A minibinder on the strand and helix face of a DUF3846 domain

The target is a DUF3846 domain-containing protein from Streptomyces; the chain shown may be one domain of a larger protein. Its sequence is given here, and numbering runs sequentially along each chain.

Target sequence: MKHIGDAILITEDGTVITVNLPADRENFAAYTAAVLRCTTLEAFDLTDGVTVWLDEEGLGQWPYNALMDALGNLHGHTNSFHGPVLITGYSTHVQPLTTDQAIQLLKELNDAGA

The site combines a strand surface with part of a helix. The strands contribute Leu9, Thr11 and the run from Thr15 to Asn20, in which nonpolar Val16, Ile17 and Val19 alternate with polar residues. The helix contributes Ala30, Tyr31, Ala34 and Val35, and two loop residues, His3 and Arg37, lie at the site as well. Much of this surface is nonpolar, while Arg37 brings a positive charge. Every structure and every outcome described here was computed by a prediction model; none was measured in the laboratory.

The binder is a minibinder of 74 residues.

Starting binder: SDPDYVEIIFFLDEAVEVIIYDLETGEIIVEMNLLPGINRLSIENKYDGLRIEVDGKTYDIEDLDADEIEIDAR

In silico complex, binder last:
């Protein structure tokens, strides 16, 4: 794999896309709102060091995201996810996924989409 | 097992909507808004060709034997 990406976008119809994050961290919120096509972001802790970003109003606006729900279930969550989601690293602030995090998530998504 | 993804790099000077289609079926693979700058995306390497629409302009990639595609829409 030549480029793993800083983050993983999962569309509500099940397409998995890796993306880079803006170099300037100040631009994360605007970038993510543009990519997810929303106004207000919500953060959901998937597992230690990994955060899912989504439209705060997603339930009322977007279709069900079955692949993201399946990923959540693998990590012990029963939450429903609607609309596209962006998965990033997180410690004290948002950061790119590490290579190990990205590889593991992509494997889990491949397994869940089977 | 090697290259599972195709990288697409957008060079943008304004915020635009990007739509990527499976060229064979015409189905939308992804529809997203991107901000100005260099935007690197990777999608699964399972399509024979892509149609990429940026700001009303279309780019047809009919032979996906390259692992990197550049779209300069500046």
């Amino acid at each position: 794999m030549k480029h793993i990406g800083d983050a993983i976008l999962i569309t509500e119809d099940g397409t998995v896309i890796t993306v880079n994050l803006p170099a300037d961290r100040e631009n994360f919120a605007a970038y993510t709102a543009a990519v997810l096509r929303c106004t207000t972001l919500e953060a959901f802790d998937l597992t230690d060091g990994v955060t899912v970003w989504l439209d705060e109003e997603g339930l009322g606006q977007w279709p069900y995201n079955a692949l993201m729900d399946a990923l959540g279930n693998l990590h012990g969550h029963t939450n429903s996810f609607h609309g596209p989601v962006l998965i990033t690293g997180y410690s004290t602030h948002v950061q790119p996924l590490t290579t190990d995090q990205a590889i593991q998530l992509l494997k889990e998504l491949n397994d869940a989409g089977a | 097992s090697d290259p599972d993804y195709v990288e697409i790099i957008f060079f943008l000077d304004e915020a635009v909507e990007v739509i990527i289609y499976d060229l064979e079926t015409g189905e939308i693979i992804v529809e997203m808004n991107l901000l100005p700058g260099i935007n690197r995306l990777s999608i699964e390497n399972k399509y024979d060709g892509l149609r990429i629409e940026v700001d009303g302009k279309t780019y047809d990639i009919e032979d996906l034997d390259a692992d990197e595609i550049e779209i300069d829409a500046r």

In its modelled complex, strand 4 of the binder ran along the target strand. Binder Arg40 and Ser42 made backbone pairs with target Asn20 and Thr18, while binder Leu41 and Ile43 lay on target Val19 and Ile17. On strand 3, Ile29 made a backbone hydrogen bond to Thr15, Val30 covered Ile17, Met32 covered Leu9, and Asn33 paired with the backbone of Val35 and rested on Ala34. Leu35, in the following loop, sat against Ala30, Tyr31 and Ala34. Binder Glu17 and Glu31 both formed salt bridges with target Arg37. This design was the first reference.

The first variant carried E7N/N33D/N39Q, with substitutions on strands 1, 3 and 4. It yielded a binder predicted to grip the target far less firmly than the reference, which was retained. In the reference, Glu7 only grazed target His3, and Asn39 made slight contact with Asn20 and Tyr31; Asn33 had the more substantial role, against Ala34 and Val35. The variant could not be placed on the target with confidence, so its new contacts cannot be read. Three changes came together, and the result does not show which of them was responsible.

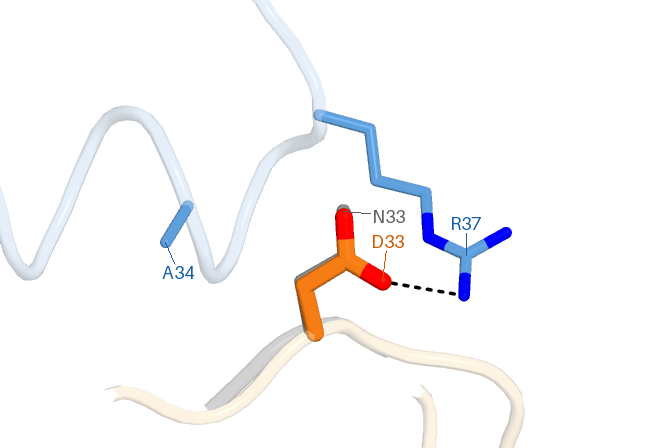
Close-up of N33D with target residues Ala34 and Arg37 in blue, the old side chain in gray and the new one in orange. Throughout, dashed lines are the polar contacts of just the one model drawn; the text goes by what most predictions agree on, which may be fewer bonds.

The second variant carried N33T/R40I/S42V, one substitution on strand 3 and two on strand 4. The combination was predicted to be strongly unfavorable for binding, and the reference stayed. Asn33 had met Ala34 and Val35, Arg40 had paired with and lain against Asn20, and Ser42 had hydrogen-bonded to Thr18 through its backbone and through a further bond. The model again gave no reliable placement. Replacing three polar side chains with less polar ones may have suited the polar residues Asn20 and Thr18 poorly, but the shares of the three cannot be separated.

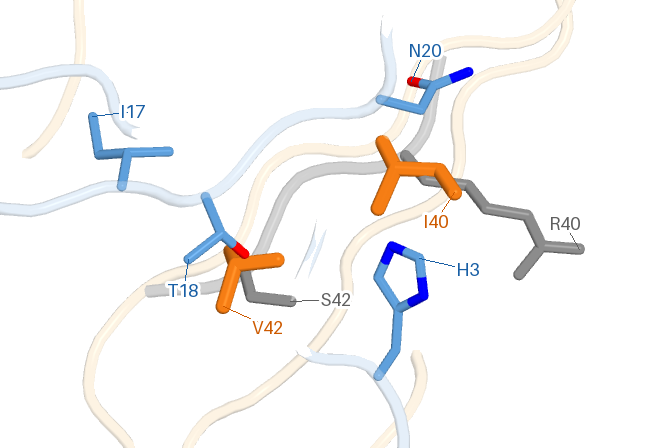
Close-up of S42V and R40I, laid onto the earlier design's pose, with target residues His3, Ile17, Thr18 and Asn20.

The third variant carried D2S/Y5F/E7M, all near the binder's N-terminus. Due to these substitutions, the interaction was predicted to be reinforced, by a plain margin, and the variant became the new reference. Asp2 had touched target Met1 only lightly, and Ser2 made no steady contact. Tyr5 had brushed Val16 and Leu106; Phe5 settled against Leu106. Met7 covered His3, where Glu7 had made only marginal contact, and the unchanged Val30 gained contact with Thr11. Greater nonpolar contact from Phe5 and Met7 is a plausible reason, although the three substitutions were not tested apart.

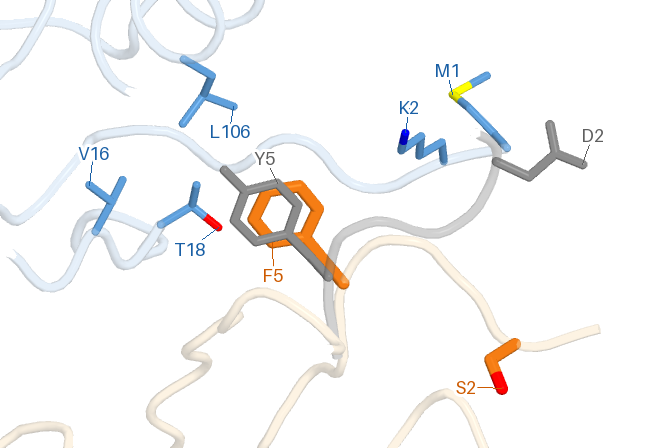
Close-up of Y5F and D2S with target residues Met1, Lys2, Val16, Thr18 and Leu106.

The next variant carried I43R alone, on strand 4. With it applied, contact with the target was expected to weaken greatly, and the reference was kept. Ile43 had rested on target Ile17, one nonpolar side chain against another. With Arg43 the complex had no dependable modelled position. The likely reason is that a long, charged side chain is a poor partner for Ile17.

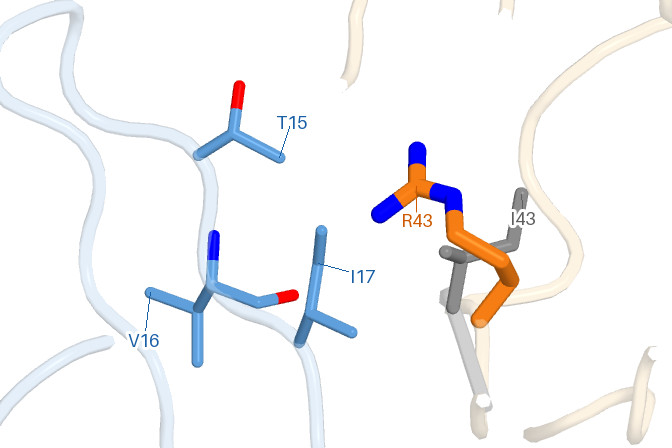
Close-up of I43R, laid onto the earlier design's pose, with target residues Thr15, Val16 and Ile17.

E17I followed, on strand 2. This substitution was predicted to make the binder hold the target less tightly, a plain loss rather than a large one, and it was not adopted. Glu17 had formed a salt bridge with target Arg37, whereas Ile17 of the binder had no steady contact. Elsewhere, Met32 gained contact with Leu9, but Val30 lost Thr11, Leu35 lost Ala30, and Asn33 exchanged its backbone pairing with Val35 for a side-chain hydrogen bond to the backbone of Ala34. The simplest inference is that an uncharged side chain could not replace the attraction between Glu17 and Arg37.

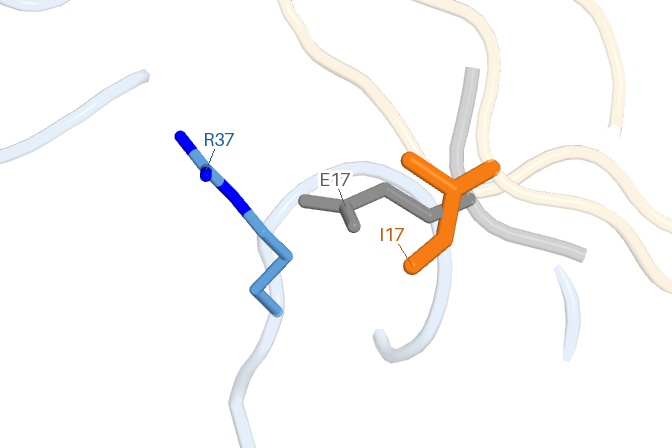
Close-up of E17I with target residue Arg37.

N33D was then tried by itself, on strand 3. It yielded a binder predicted to grip the target far more firmly than the reference, and it was carried forward. Asn33 had paired with the backbone of Ala34 and Val35 and rested on Ala34. Asp33 kept all of this and added both a salt bridge and packing contact with Arg37, which Glu17 now packed against too. The added negative charge beside a positive residue probably accounts for the gain. The same substitution had been part of the first variant, but there it came with two others and on an earlier reference, so that result does not contradict this one.

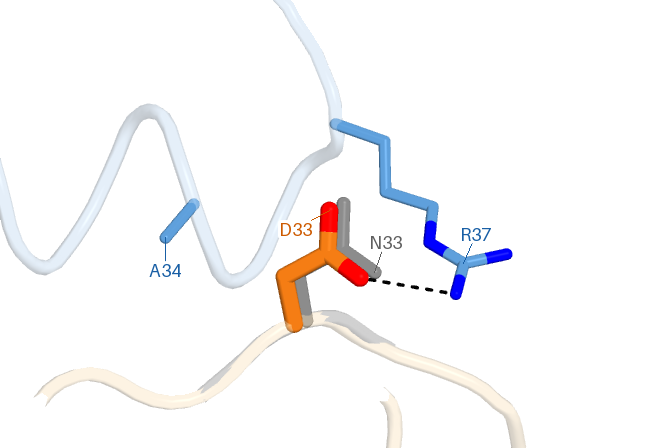
Close-up of N33D with target residues Ala34 and Arg37.

The next variant carried D33N/I38T/E53V, the first of these restoring the original residue at position 33. The combination was predicted to be strongly unfavorable for binding, and the reference stayed. Asn33 still touched Ala34 and Arg37 and hydrogen-bonded to Arg37, but the salt bridge and the backbone pairing with Ala34 and Val35 were gone. Thr38 gained a backbone hydrogen bond to Asn20, and position 53 had no steady target contact before or after. Loss of the negative charge at 33 fits the large gain seen when it was introduced alone; what I38T and E53V added or cost remains unknown.

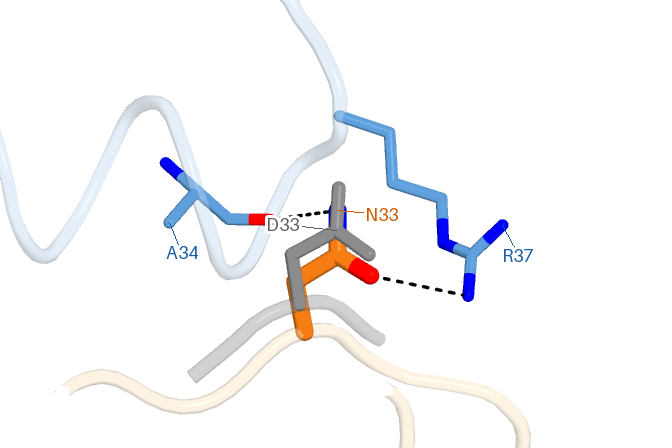
Close-up of D33N with target residues Ala34 and Arg37.

R40I was next tried alone, on strand 4. Due to this substitution, the interaction was predicted to be badly undermined, and Arg40 was retained. Arg40 had made a backbone pair with target Asn20 and lain against it; Ile40 lost both and only grazed Thr18. Asp33 also lost its backbone pairing with Ala34 and Val35 and its packing on Arg37, although Met32 gained Leu9 and Ile38 gained a backbone bond to Asn20. A nonpolar side chain was probably a poor match for polar Asn20, and the disturbance reached beyond the substituted position.

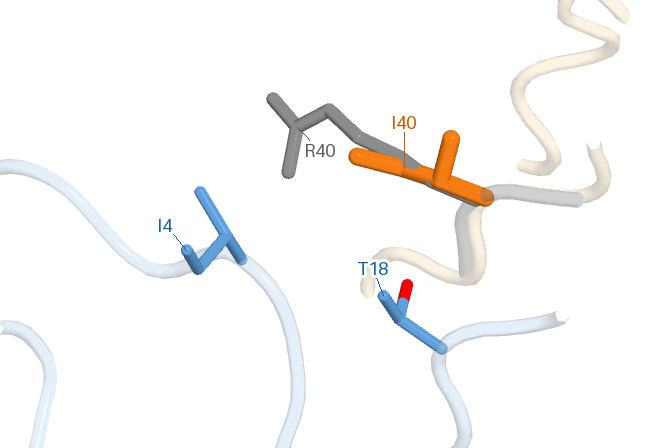
Close-up of R40I, with the old binder laid onto the new pose, and target residues Ile4 and Thr18.

The variant I9T/E31Q/S42T changed strands 1, 3 and 4 together. When these substitutions were applied, contact with the target was expected to weaken greatly, and none was kept. Position 9 had no steady target contact in either model. Glu31 had formed a salt bridge with Arg37; Gln31 kept only packing contact. Thr42 retained the backbone pair with Thr18, added another hydrogen bond to it and touched His3. Asp33, meanwhile, lost its backbone pair with Val35 and its packing on Arg37. Removing the charge at 31 may have contributed, but this variant does not isolate it.

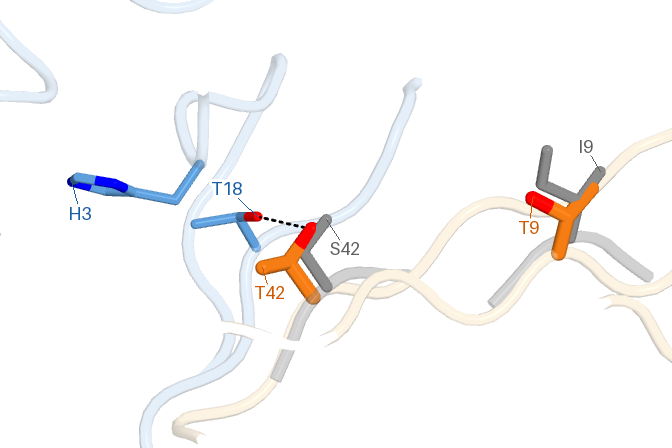
Close-up of S42T and I9T with target residues His3 and Thr18.

S42T was also tried alone. It was predicted to make the binder hold the target far less tightly, and Ser42 stayed in the reference. Both Ser42 and Thr42 formed the backbone pair with target Thr18, and no other change in contact was evident. The contacts therefore do not explain the loss. Threonine is bulkier than serine, which may matter in a close fit, but that remains a tentative reading.

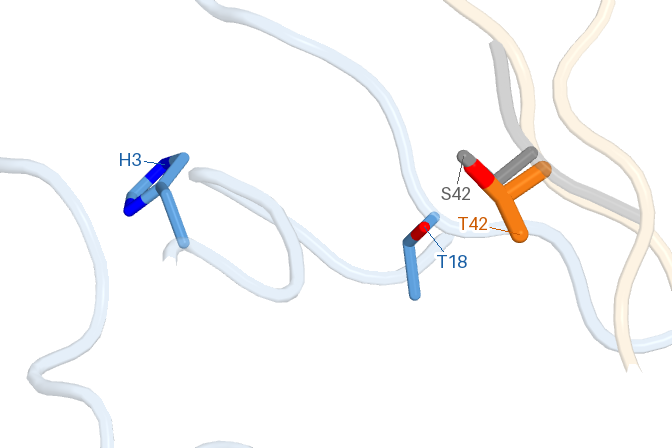
Close-up of S42T with target residues His3 and Thr18.

N39H came next, on strand 4. It yielded a binder predicted to grip the target about as firmly as the reference, which was left unchanged. Asn39 had made only slight contact with Tyr31, while His39 packed against it. Glu31 also gained packing on Arg37, and Ile38 a backbone hydrogen bond to Asn20. An aromatic histidine is a reasonable neighbor for tyrosine, but the extra contact brought no clear predicted advantage.

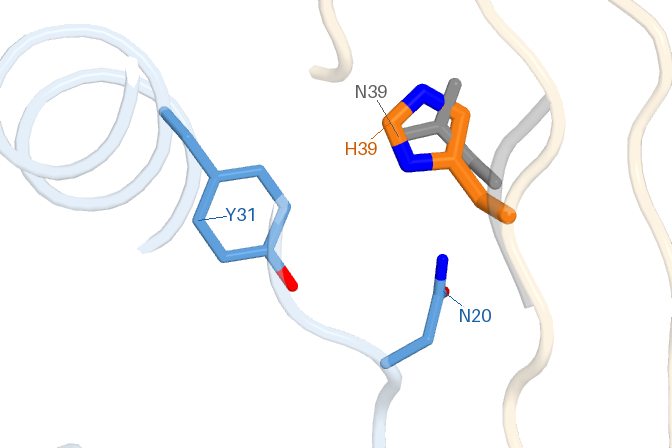
Close-up of N39H with target residues Asn20 and Tyr31.

D33E returned to the position facing Arg37 and kept its negative charge. It was predicted to be strongly unfavorable for binding, and Asp33 remained. Asp33 had combined backbone pairing with Ala34 and Val35, contact with Ala34, and a salt bridge with Arg37. With Glu33, the model found no trustworthy placement. Glutamate is longer than aspartate, so charge alone was apparently not enough, and the shorter side chain may fit better here.

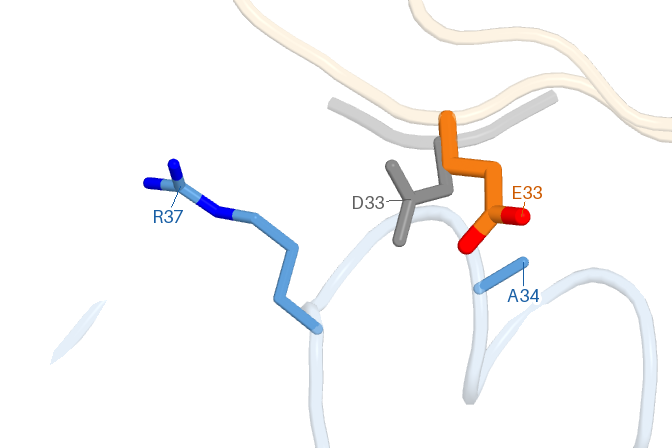
Close-up of D33E with target residues Ala34 and Arg37.

D33M placed a long, nonpolar side chain at the same position. Due to this substitution, the interaction was predicted to be severely undermined, and it was set aside. Met33 still rested on Ala34 but lost the backbone pairing and every contact with Arg37. Glu17 stopped packing on Arg37 and Arg40 on Asn20, while Ile29 gained contact with Thr15 and Ser42 a hydrogen bond to Thr18. Methionine has no charge to offer Arg37, the likeliest reason for the loss.

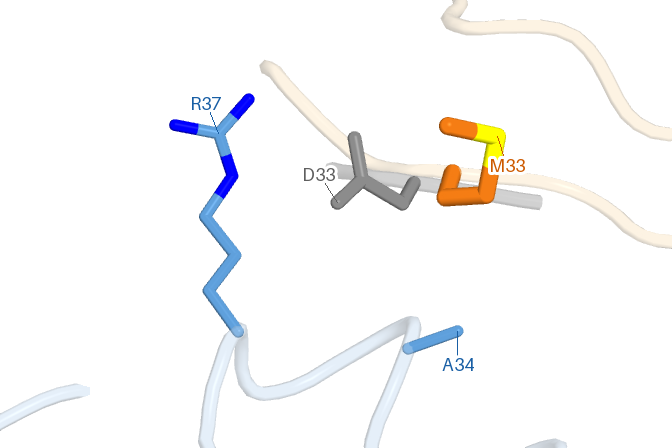
Close-up of D33M with target residues Ala34 and Arg37.

D33V put a smaller nonpolar side chain there. When it was applied, contact with the target was expected to weaken greatly, and the reference held. Val33, too, kept Ala34 but lost Arg37 and the backbone pairing, and Glu17 no longer packed on Arg37. New hydrogen bonds from Ile38 to Asn20 and from Ser42 to Thr18 did not compensate in the prediction. As with methionine, the missing negative charge is the probable cause.

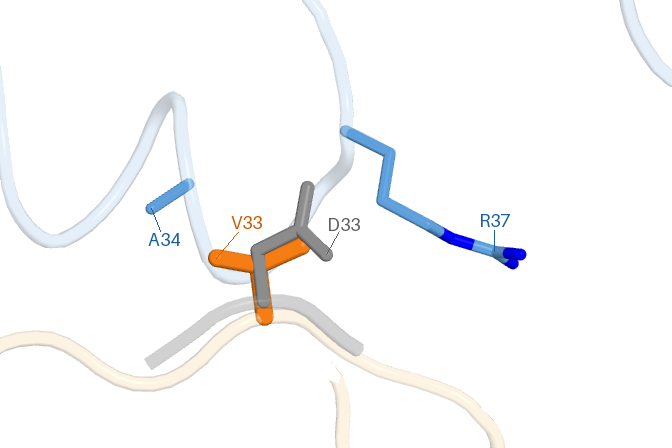
Close-up of D33V with target residues Ala34 and Arg37.

L41F enlarged a nonpolar side chain on strand 4. It was predicted to make the binder hold the target far less tightly, and Leu41 was retained. Leu41 had covered Val19; Phe41 covered both Val19 and Ile17, yet Asp33 lost its packing on Arg37. More nonpolar contact at one position did not mean a better predicted complex. The larger aromatic ring may have been too bulky for the existing fit.

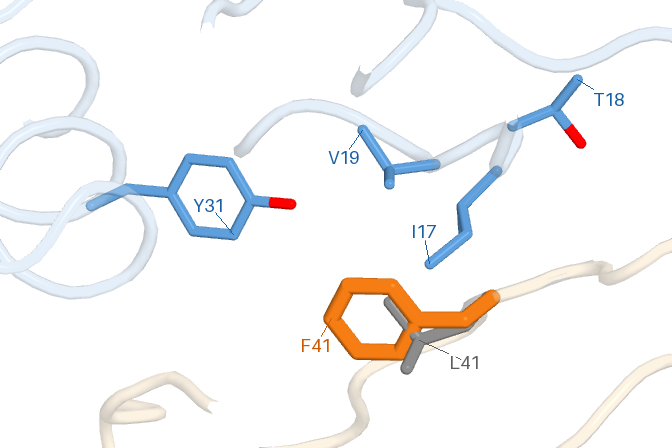
Close-up of L41F with target residues Ile17, Thr18, Val19 and Tyr31.

I29T was a single substitution on strand 3. It yielded a binder predicted to grip the target far less firmly than the reference, and it was rejected. Ile29 and Thr29 made the same backbone hydrogen bond to target Thr15, so the listed contacts do not account for the result. Threonine is more polar than isoleucine, which may be unfavorable here, though nothing in the contacts confirms it.

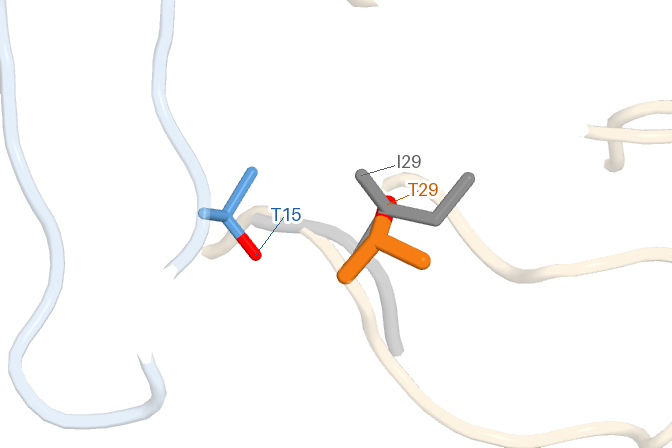
Close-up of I29T with target residue Thr15.

The variant E31Q/I38T/S42T changed strands 3 and 4 together. The combination was predicted to be strongly unfavorable for binding, and the reference was unchanged. Gln31 lost the salt bridge of Glu31 and barely reached Arg37, and Asp33 lost its packing on that residue. Thr38 gained a backbone hydrogen bond to Asn20, and Thr42 kept its pair with Thr18 and added a second bond. S42T had already been predicted to be very costly alone, so it may explain much of the loss; the effects of E31Q and I38T cannot be separated from it.

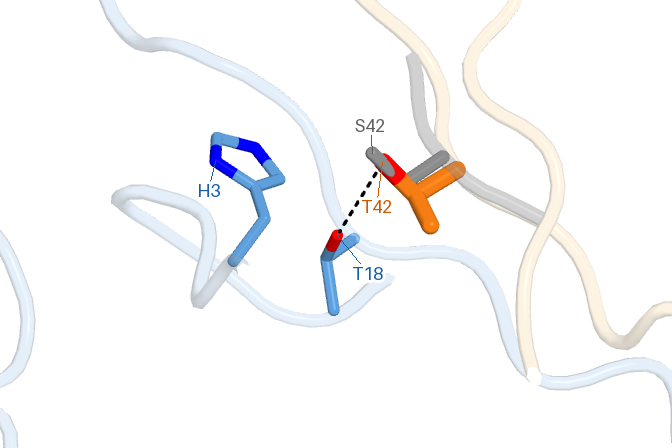
Close-up of S42T with target residues His3 and Thr18.

The best design overall was thus the starting binder with D2S/Y5F/E7M and N33D, predicted to bind far better than the start.

Final binder: SSPDFVMIIFFLDEAVEVIIYDLETGEIIVEMDLLPGINRLSIENKYDGLRIEVDGKTYDIEDLDADEIEIDAR

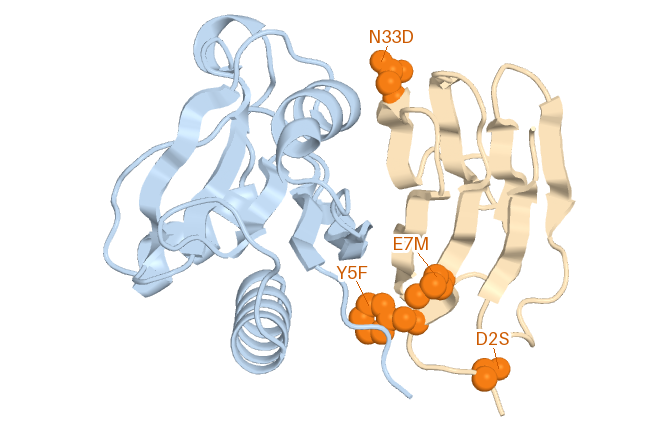
The whole final complex, with the target in pale blue, the binder in pale orange, and the side chains that differ from the start shown as orange spheres.

Taken together, the predictions favor a binder that surrounds target Arg37 with negative charge. Position 33 is the most clearly defined: aspartate was preferred to asparagine, glutamate, methionine and valine, which suggests that both charge and length matter. Glutamate at 17 was favored over isoleucine. Glutamate at 31 also forms a salt bridge with Arg37, but its replacement by glutamine was seen only in combinations, so its own importance is less certain.

Along the target strand, the predictions favor arginine at 40, beside Asn20, and serine at 42, paired with Thr18; isoleucine at 40 and even the small step to threonine at 42 were costly alone. Isoleucine at 43 suits Ile17, where arginine was unfavorable, and leucine at 41 suits Val19 better than the larger phenylalanine. Isoleucine is preferred to threonine at 29, for reasons the contacts leave open. Position 39 is more tolerant, accepting asparagine or histidine. Nonpolar side chains at 5 and 7 appear helpful near His3, but they were tested only together and with D2S. Leu35, against Ala30, Tyr31 and Ala34, also forms part of the final interface, though it was never varied.

What to avoid, on these predictions, is removing the negative charge at 17 or 33, placing a charge against Ile17, or giving up the polar residues at 40 and 42. Nor should added contacts be taken as proof of improvement: several variants gained them and were still predicted to bind much less well.